The target is a DUF1858 domain-containing protein from Fervidobacteriaceae: MSGNVYINENTSFEKIAEYFPYLIQPLLEKGIKVIVCGDVKWGTIGEEIEKMGLKKEDILKELNEIAQKNGGPVRSLKLDL

The starting antibody Fv, numbered sequentially along each chain, is: VH: QVQLQESGPGLVKPSETLSLTCTVSGFSVGDNDWHWVRQAPGKGLEWLGVIFDDGGTDYNTPFTSRLTISVDTSKNQFSLKLSSVTAADTAVYYCARSSIGNLDHWGQGTLVTVSS VL: EIVLTQSPDFQSVTPKEKVTITCRASQSVQIMLHWYQQKPDQSPKLLIKHVSTLESGIPSRFSGSGSGTDFTLTINSLEAEDAATYYCQQGLSYPWTFGQGTKLEIK

The predicted pose of the binder on its target:
């Protein structure tokens, strides 16, 4: 079962906020803040998952399932995701 | 310290093209996303469209055939062209910058009247 | 398109009273709900972002709450300078949309 991979461990929080804003609340429900005090958190999703001691593969799989259900990015992407 | 200022003709004839420019200072126009919003006299705010930092655009549905938003990085400006205007296009036009789903900086607005 | 419906359209309020303005979305906007203040002959001004985060320089008497489809702007002791029109806006999905506005006047 393969699907599109929109989010990998190197995906920045800035890219999540810009292209996949529908992930912000699911991530918050997991304790991962994309927006802190009105600003985008610095760094990547993979770094934060590791800091929190969560299973990287499980989280990324779930995020990609949500992204696929939401039709992918909300704006046109350049070819280098 | 970001400042936005709209400029352009305040009077446009029906069927012609409304053309406005937003001049940006304090930020590079090429590194941000820029919006146009309008407000008919005595009415609410209407989102027109956005140009993204990569040159992509997204326009509100009623305007997809008439609206063009573009960037001029050499002048640090972005612009709006709205073709085939009618009296219904009379409004104050605002340019704005977005940040994480909201519009955090606005120009002062410019009234455009569509009249014979 | 996500429709935002504000309530009330108009409210006349005595100074120092608590004011509540609601915004209801036709579908979930998650936390991408923002509030603007517009005084006569002025540009809109971002007041609250992401439901509840006050923009820099906004007085603490303003607060926002809610989630998903139901949101509230509260002014906890109305000042005369708060007479304005207030708009909610969603930024989750293009096209972005505004509520129809709520005009507050001072009695």
């Amino acid at each position: 079962m393969s699907g599109n991979v929109y989010i990998n461990e190197n995906t920045s929080f800035e890219k999540i906020a810009e292209y996949f804003p529908y992930l912000i609340q699911p991530l918050l429900e997991k304790g991962i803040k994309v927006i802190v005090c009105g600003d985008v958190k610095w760094g990547t999703i993979g770094e934060e998952i590791e800091k929190m001691g969560l299973k990287k593969e499980d989280i990324l799989k779930e995020l990609n399932e949500i992204a696929q259900k939401n039709g992918g990015p909300v704006r046109s992407l350049k070819l280098d995701l | 310290q970001v400042q936005l200022q709209e400029s352009g003709p305040g009077l446009v004839k029906p069927s012609e093209t409304l053309s406005l420019t937003c001049t940006v200072s304090g930020f590079s126009v090429g590194d941000n996303d820029w919006h146009w919003v309008r407000q008919a006299p005595g009415k609410g705010l209407e989102w027109l469209g956005v140009i993204f930092d990569d040159g992509g655009t997204d326009y509100n549905t009623p305007f997809t055939s008439r609206l063009t938003i573009s960037v001029d990085t050499s002048k640090n400006q972005f612009s709006l062209k709205l073709s085939s205007v009618t009296a219904a296009d009379t409004a104050v036009y605002y340019c704005a910058r977005s940040s994480i789903g909201n519009l955090d900086h606005w120009g002062q607005g410019t009234l455009v009247t569509v009249s014979s | 398109e996500i429709v935002l419906t504000q309530s009330p359209d108009f409210q006349s309020v005595t100074p120092k009273e608590k004011v509540t303005i609601t915004c209801r979305a036709s579908q979930s906007v998650q936390i991408m709900l923002h509030w603007y203040q517009q005084k006569p002959d002025q540009s809109p001004k971002l007041l609250i972002k992401h439901v509840s985060t006050l923009e820099s320089g906004i007085p603490s008497r303003f607060s926002g709450s809610g989630s998903g489809t139901d949101f509230t702007l509260t002014i906890n002791s109305l000042e005369a300078e708060d007479a304005a029109t207030y708009y909610c806006q969603q930024g989750l999905s293009y096209p972005w949309t505004f509520g129809q506005g709520t005009k507050l006047e001072i009695k």

All structures and binding outcomes here are computed predictions, with no measurements behind them.

The first mutant carries light-chain S93R in CDR-L3, where the serine makes no steady contact with the target. The substitution is predicted to make the antibody bind far better. The arginine hydrogen-bonds to target N70, probably because it spans a gap that serine cannot. S93R is carried forward.

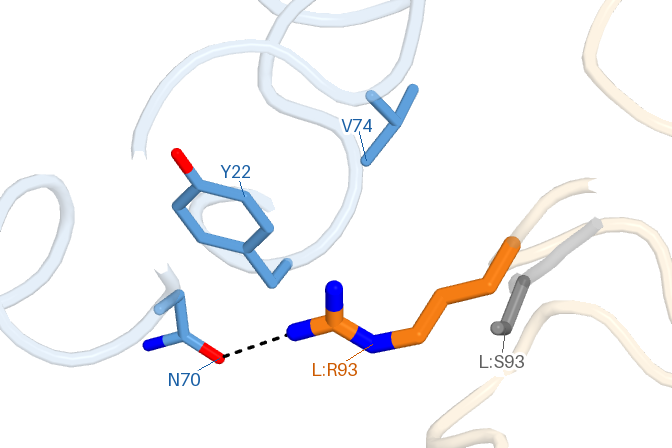
Light-chain S93R near target Y22, N70 and V74, with the old side chain gray, the new one orange and target residues blue. The close-ups each come from a single predicted structure, whose polar contacts are dashed; the text counts only contacts that most of the models share.

Heavy-chain S99R/I100V alters CDR-H3, where S99 has no steady partner and I100 rests against target I35, D39 and V40. The computed verdict is strongly beneficial. R99 forms salt bridges with target E14 and D39, V100 retains the packing on I35 and V40, and light-chain K49 now meets target G38. Charge pairing is a plausible cause, although neither substitution is tested alone. Both are kept.

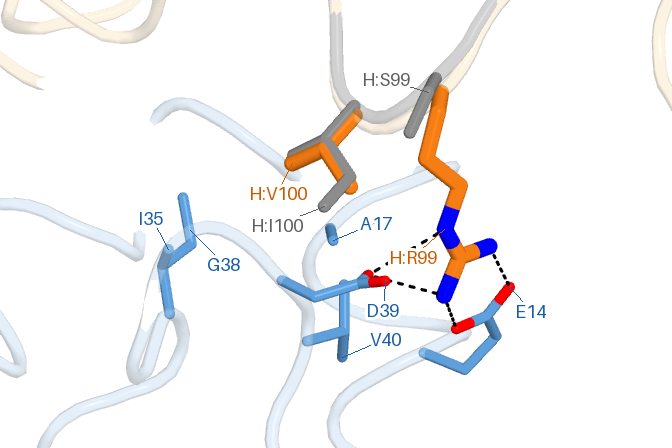
Heavy-chain S99R/I100V with target E14, I35, D39 and V40.

Light-chain M32V shortens a CDR-L1 residue that grazes target P21 and I24. Versus the best design so far, it is predicted to bind worse. Valine brushes only P21. Methionine may fill this space better, though such faint contacts explain little. M32 stays.

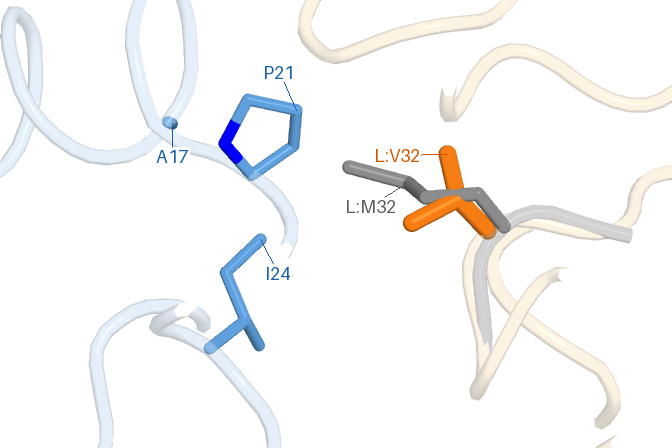
Light-chain M32V with target A17, P21 and I24.

The next mutant combines heavy-chain D54E in CDR-H2 with light-chain Y94T in CDR-L3. D54 forms a salt bridge with target R75 and a backbone hydrogen bond to K78, while Y94 lies against target V74. In the model, the pair performs far worse and is dropped. E54 keeps the salt bridge and bonds to target Y19 instead of K78, and T94 has no lasting contact. Either loss could be responsible.

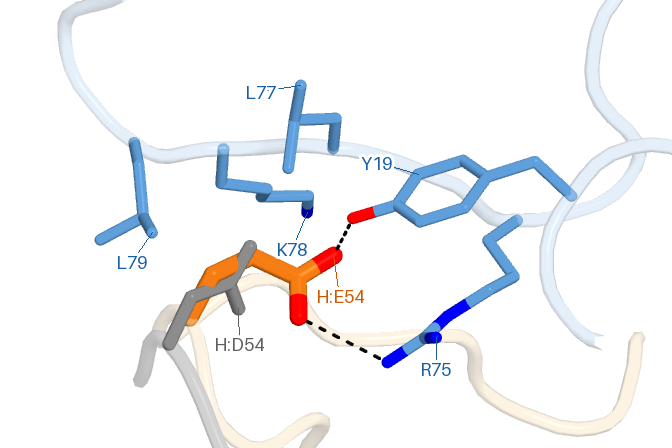
Heavy-chain D54E with target Y19, R75 and K78.

Heavy-chain G56P replaces a CDR-H2 glycine that has no steady target contact. The result is expected to be a better binder. Proline packs against target S76, L77 and K78, and heavy-chain T57 and D58 gain hydrogen bonds to S76, although heavy-chain D53 loses its salt bridge to R75. The ring probably adds contact surface while holding the loop in a suitable shape. G56P is carried forward.

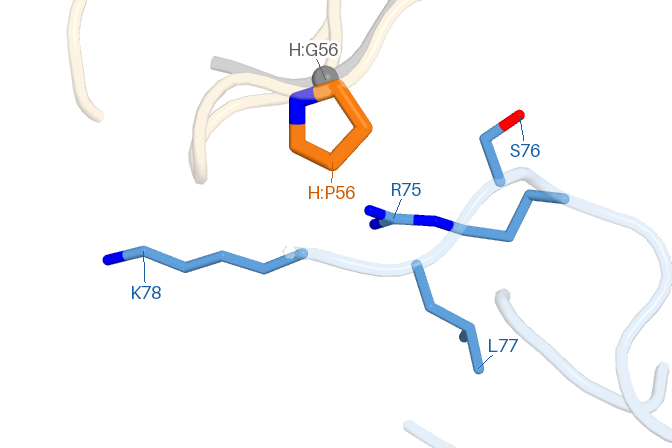
Heavy-chain G56P with target S76, L77 and K78.

Heavy-chain D58L changes the CDR-H2 aspartate that now touches target S76 and hydrogen-bonds to its side chain and backbone. The substitution makes predicted binding worse. Leucine leans on target R75 but cannot supply those bonds, and neighboring heavy-chain P56 and T57 lose contacts too. The aspartate appears to anchor this stretch, and it stays.

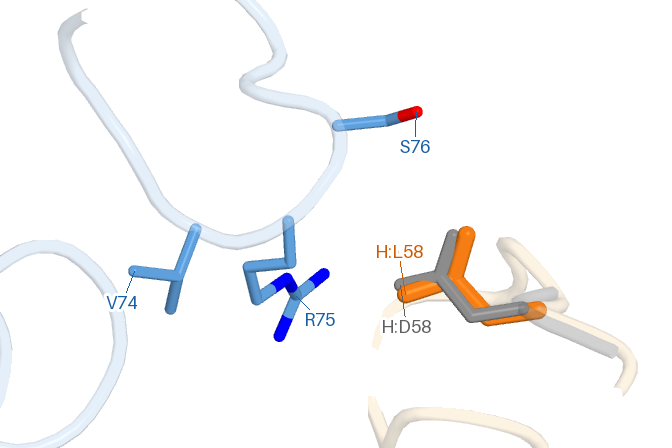
Heavy-chain D58L with target V74, R75 and S76.

Light-chain Y94R replaces a tyrosine that, in the best design so far, lies against both V74 and R75 of the target. The computed verdict is strongly detrimental. Arginine trades that packing for a hydrogen bond to the V74 backbone. Heavy-chain D33 and D53 gain salt bridges to R75, but heavy-chain P56 loses its contacts. The lost packing seems to outweigh the polar gains, and Y94 is retained.

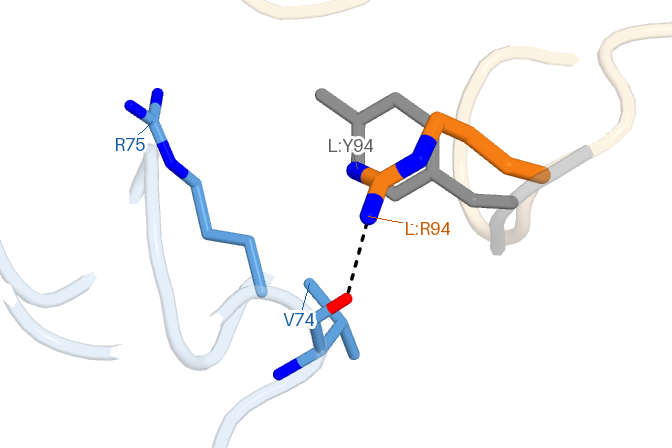
Light-chain Y94R with target V74 and R75.

Heavy-chain D58H with light-chain Y94N changes both the partner of target S76 and the ring against target V74 and R75. Versus the best design so far, this mutant is predicted to bind far worse. H58 has no steady contact, N94 bonds to the V74 backbone, and heavy-chain P56 leaves target L77 and K78. New salt bridges to R75 again appear unable to compensate. Neither substitution is kept.

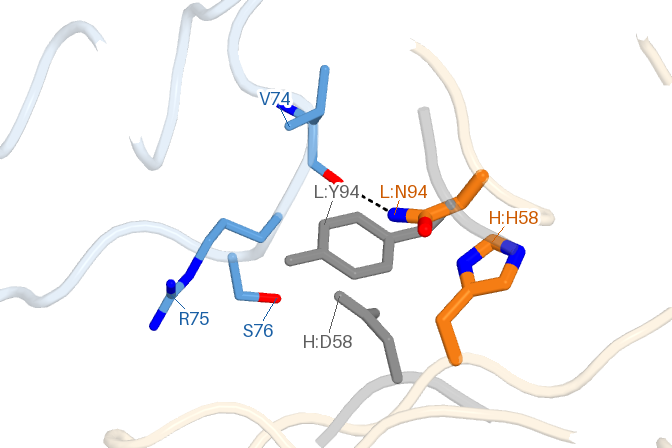
Light-chain Y94N and heavy-chain D58H with target V74, R75 and S76.

Light-chain Y94L puts an aliphatic side chain in place of the ring that meets target V74 and R75. The modelled mutant performs worse and is set aside. Leucine still contacts R75 but no longer V74, suggesting that hydrophobic bulk replaces only part of what tyrosine provides.

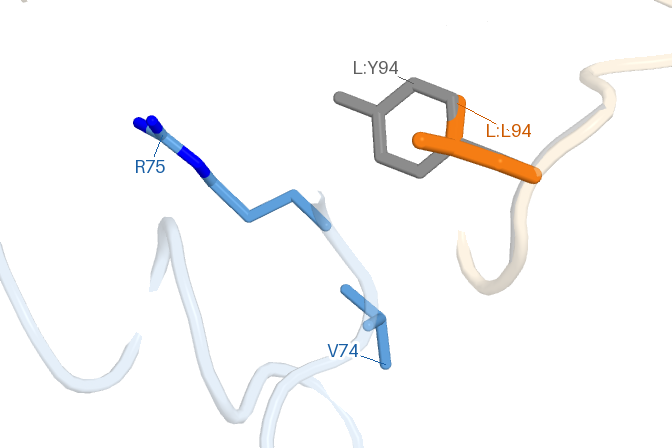
Light-chain Y94L with target V74 and R75.

Heavy-chain F52Y is next paired with light-chain R93Y. F52, in CDR-H2, rests on target R75, and R93 bonds to target N70. The prediction is a roughly neutral change. Y52 keeps the R75 contact, while Y93 bonds to N70 and adds packing on target Y22 and V74. Light-chain I31, however, loses target I24. Each tyrosine may preserve its predecessor's role, or opposing effects may cancel. The best design so far is unchanged.

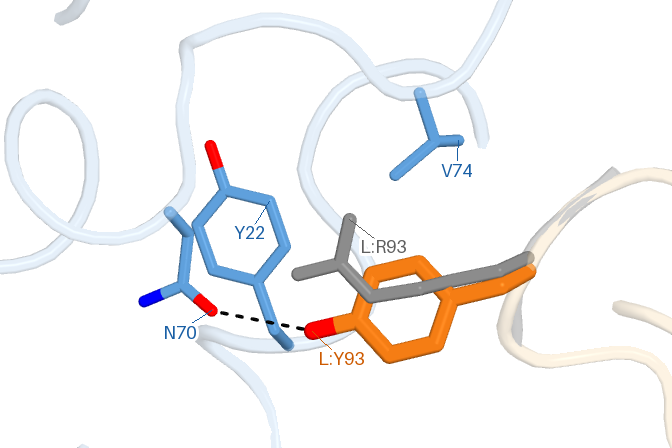
Light-chain R93Y with target Y22, N70 and V74.

Light-chain L92T alters the CDR-L3 leucine that sits against target P21 and Y22. It makes predicted binding far worse. Threonine only skims target P21 and V74, and heavy-chain R99 loses its salt bridge to target E14. A smaller, more polar side chain probably covers the proline and tyrosine rings poorly. L92 stays.

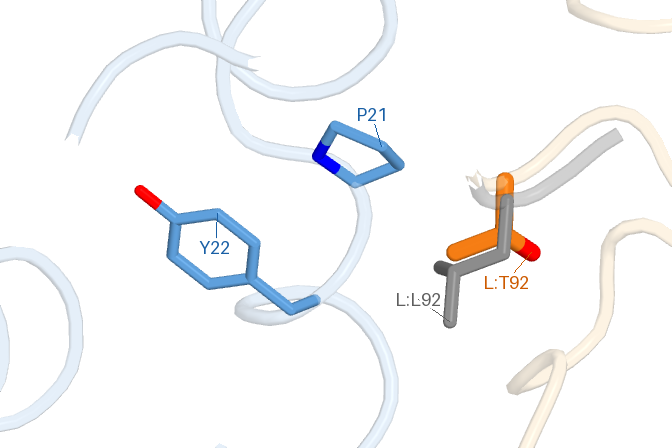
Light-chain L92T with target P21 and Y22.

Another mutant joins heavy-chain P56Y to light-chain H50I. P56 contacts target S76, L77 and K78, and H50, in CDR-L2, contacts target I35. The computed effect is strongly detrimental, and both are dropped. Y56 misses L77, heavy-chain T57 and D58 lose their bonds to S76, and I50 scarcely reaches I35. This fits a loop-shaping role for proline, but the two effects cannot be separated.

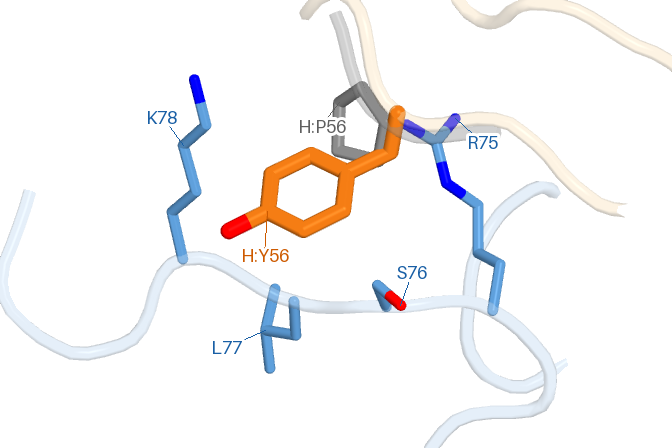
Heavy-chain P56Y with target S76, L77 and K78.

Light-chain Y94Q exchanges the ring on target V74 and R75 for a flexible amide. Versus the best design so far, it is expected to bind far worse and is not kept. Glutamine makes only glancing contact with either residue. Together with the milder penalty for leucine, this suggests that the position needs a broad packing surface.

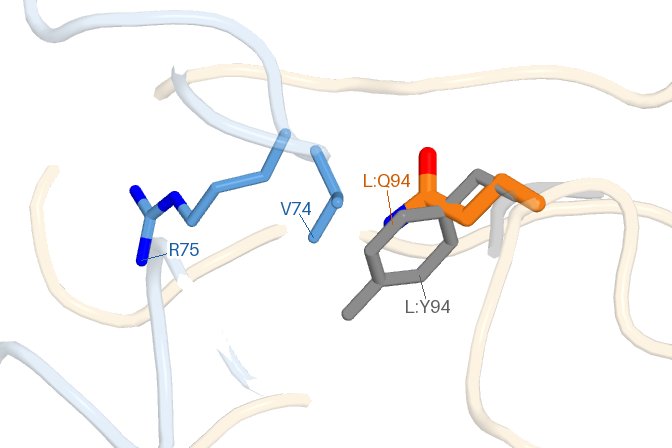
Light-chain Y94Q with target V74 and R75.

Heavy-chain D58H, now alone, replaces the aspartate bonded to target S76. The mutant performs worse in the prediction and is set aside. Histidine finds no steady partner, heavy-chain T57 loses its bond to S76, and heavy-chain P56 leaves target L77 and K78. The penalty is smaller than when light-chain Y94N accompanies it, so both substitutions probably contribute in that pair.

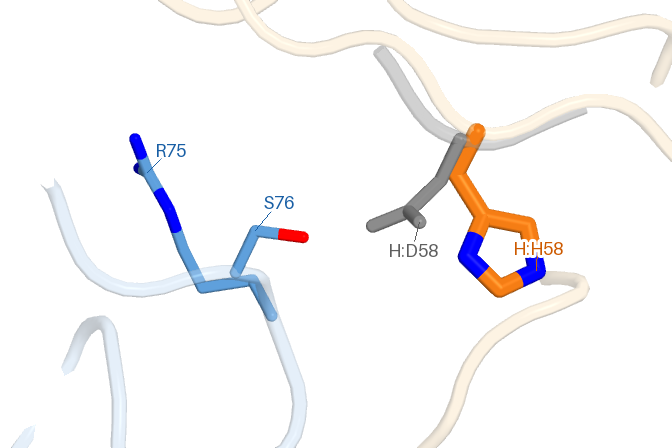
Heavy-chain D58H with target R75 and S76.

Heavy-chain D54W replaces an aspartate that now hydrogen-bonds to target Y19 and pairs with target R75. The result is predicted to be a far worse binder. The modelled complex is too uncertain for new contacts to be assigned, so lost charge and excess bulk are only possible explanations. D54 is retained.

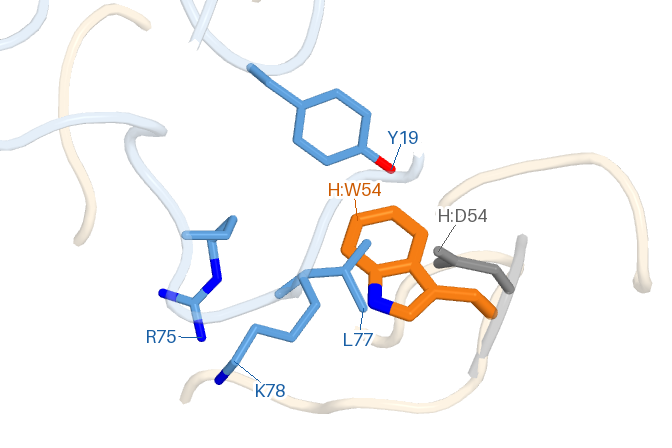
Heavy-chain D54W with target Y19, R75, L77 and K78.

Heavy-chain F52D puts a carboxylate in place of the ring resting on target R75. It makes computed binding worse and is not kept. D52 hydrogen-bonds to target Y19 but lies near the negative charge of target E18, and heavy-chain D54 loses its salt bridge to R75 as heavy-chain D33 gains one. Repulsion and lost aromatic packing are the likely costs.

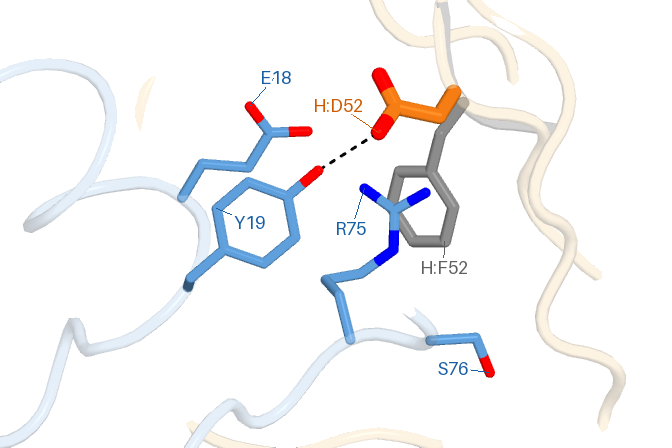
Heavy-chain F52D with target E18, Y19 and R75.

The best design overall carries heavy-chain G56P/S99R/I100V and light-chain S93R, and is predicted to bind far better than the start, with a confidently modelled interface: VH: QVQLQESGPGLVKPSETLSLTCTVSGFSVGDNDWHWVRQAPGKGLEWLGVIFDDGPTDYNTPFTSRLTISVDTSKNQFSLKLSSVTAADTAVYYCARSRVGNLDHWGQGTLVTVSS VL: EIVLTQSPDFQSVTPKEKVTITCRASQSVQIMLHWYQQKPDQSPKLLIKHVSTLESGIPSRFSGSGSGTDFTLTINSLEAEDAATYYCQQGLRYPWTFGQGTKLEIK

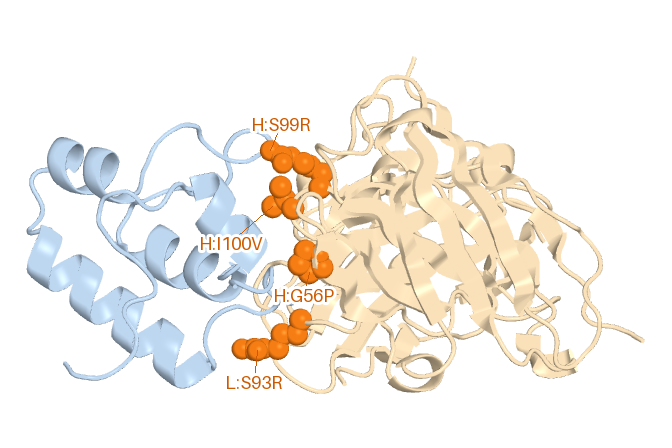
The final complex, with the target pale blue, the antibody pale orange and side chains that differ from the start as orange spheres.

The predictions favor a binder that fits closely along the target loop from V74 to K78. On the heavy chain, this means an aromatic ring at 52 against R75, aspartate at 54 for R75 and Y19, proline at 56, and aspartate at 58 to bond with S76. On the light chain, it means tyrosine at 94 across V74 and R75.

Elsewhere, they favor light-chain leucine at 92 on target P21 and Y22, methionine over valine at light-chain 32, and a hydrogen-bonding side chain at light-chain 93 long enough to reach target N70, either arginine or possibly tyrosine. Heavy-chain R99 and V100, supported only as a pair, match the target's acidic E14 and D39 and its hydrophobic I35 and V40. The predictions argue against small or polar replacements at light-chain 92 and 94, tryptophan at heavy-chain 54, an acid at heavy-chain 52 beside target E18, and changes that break the hydrogen bonds to target S76.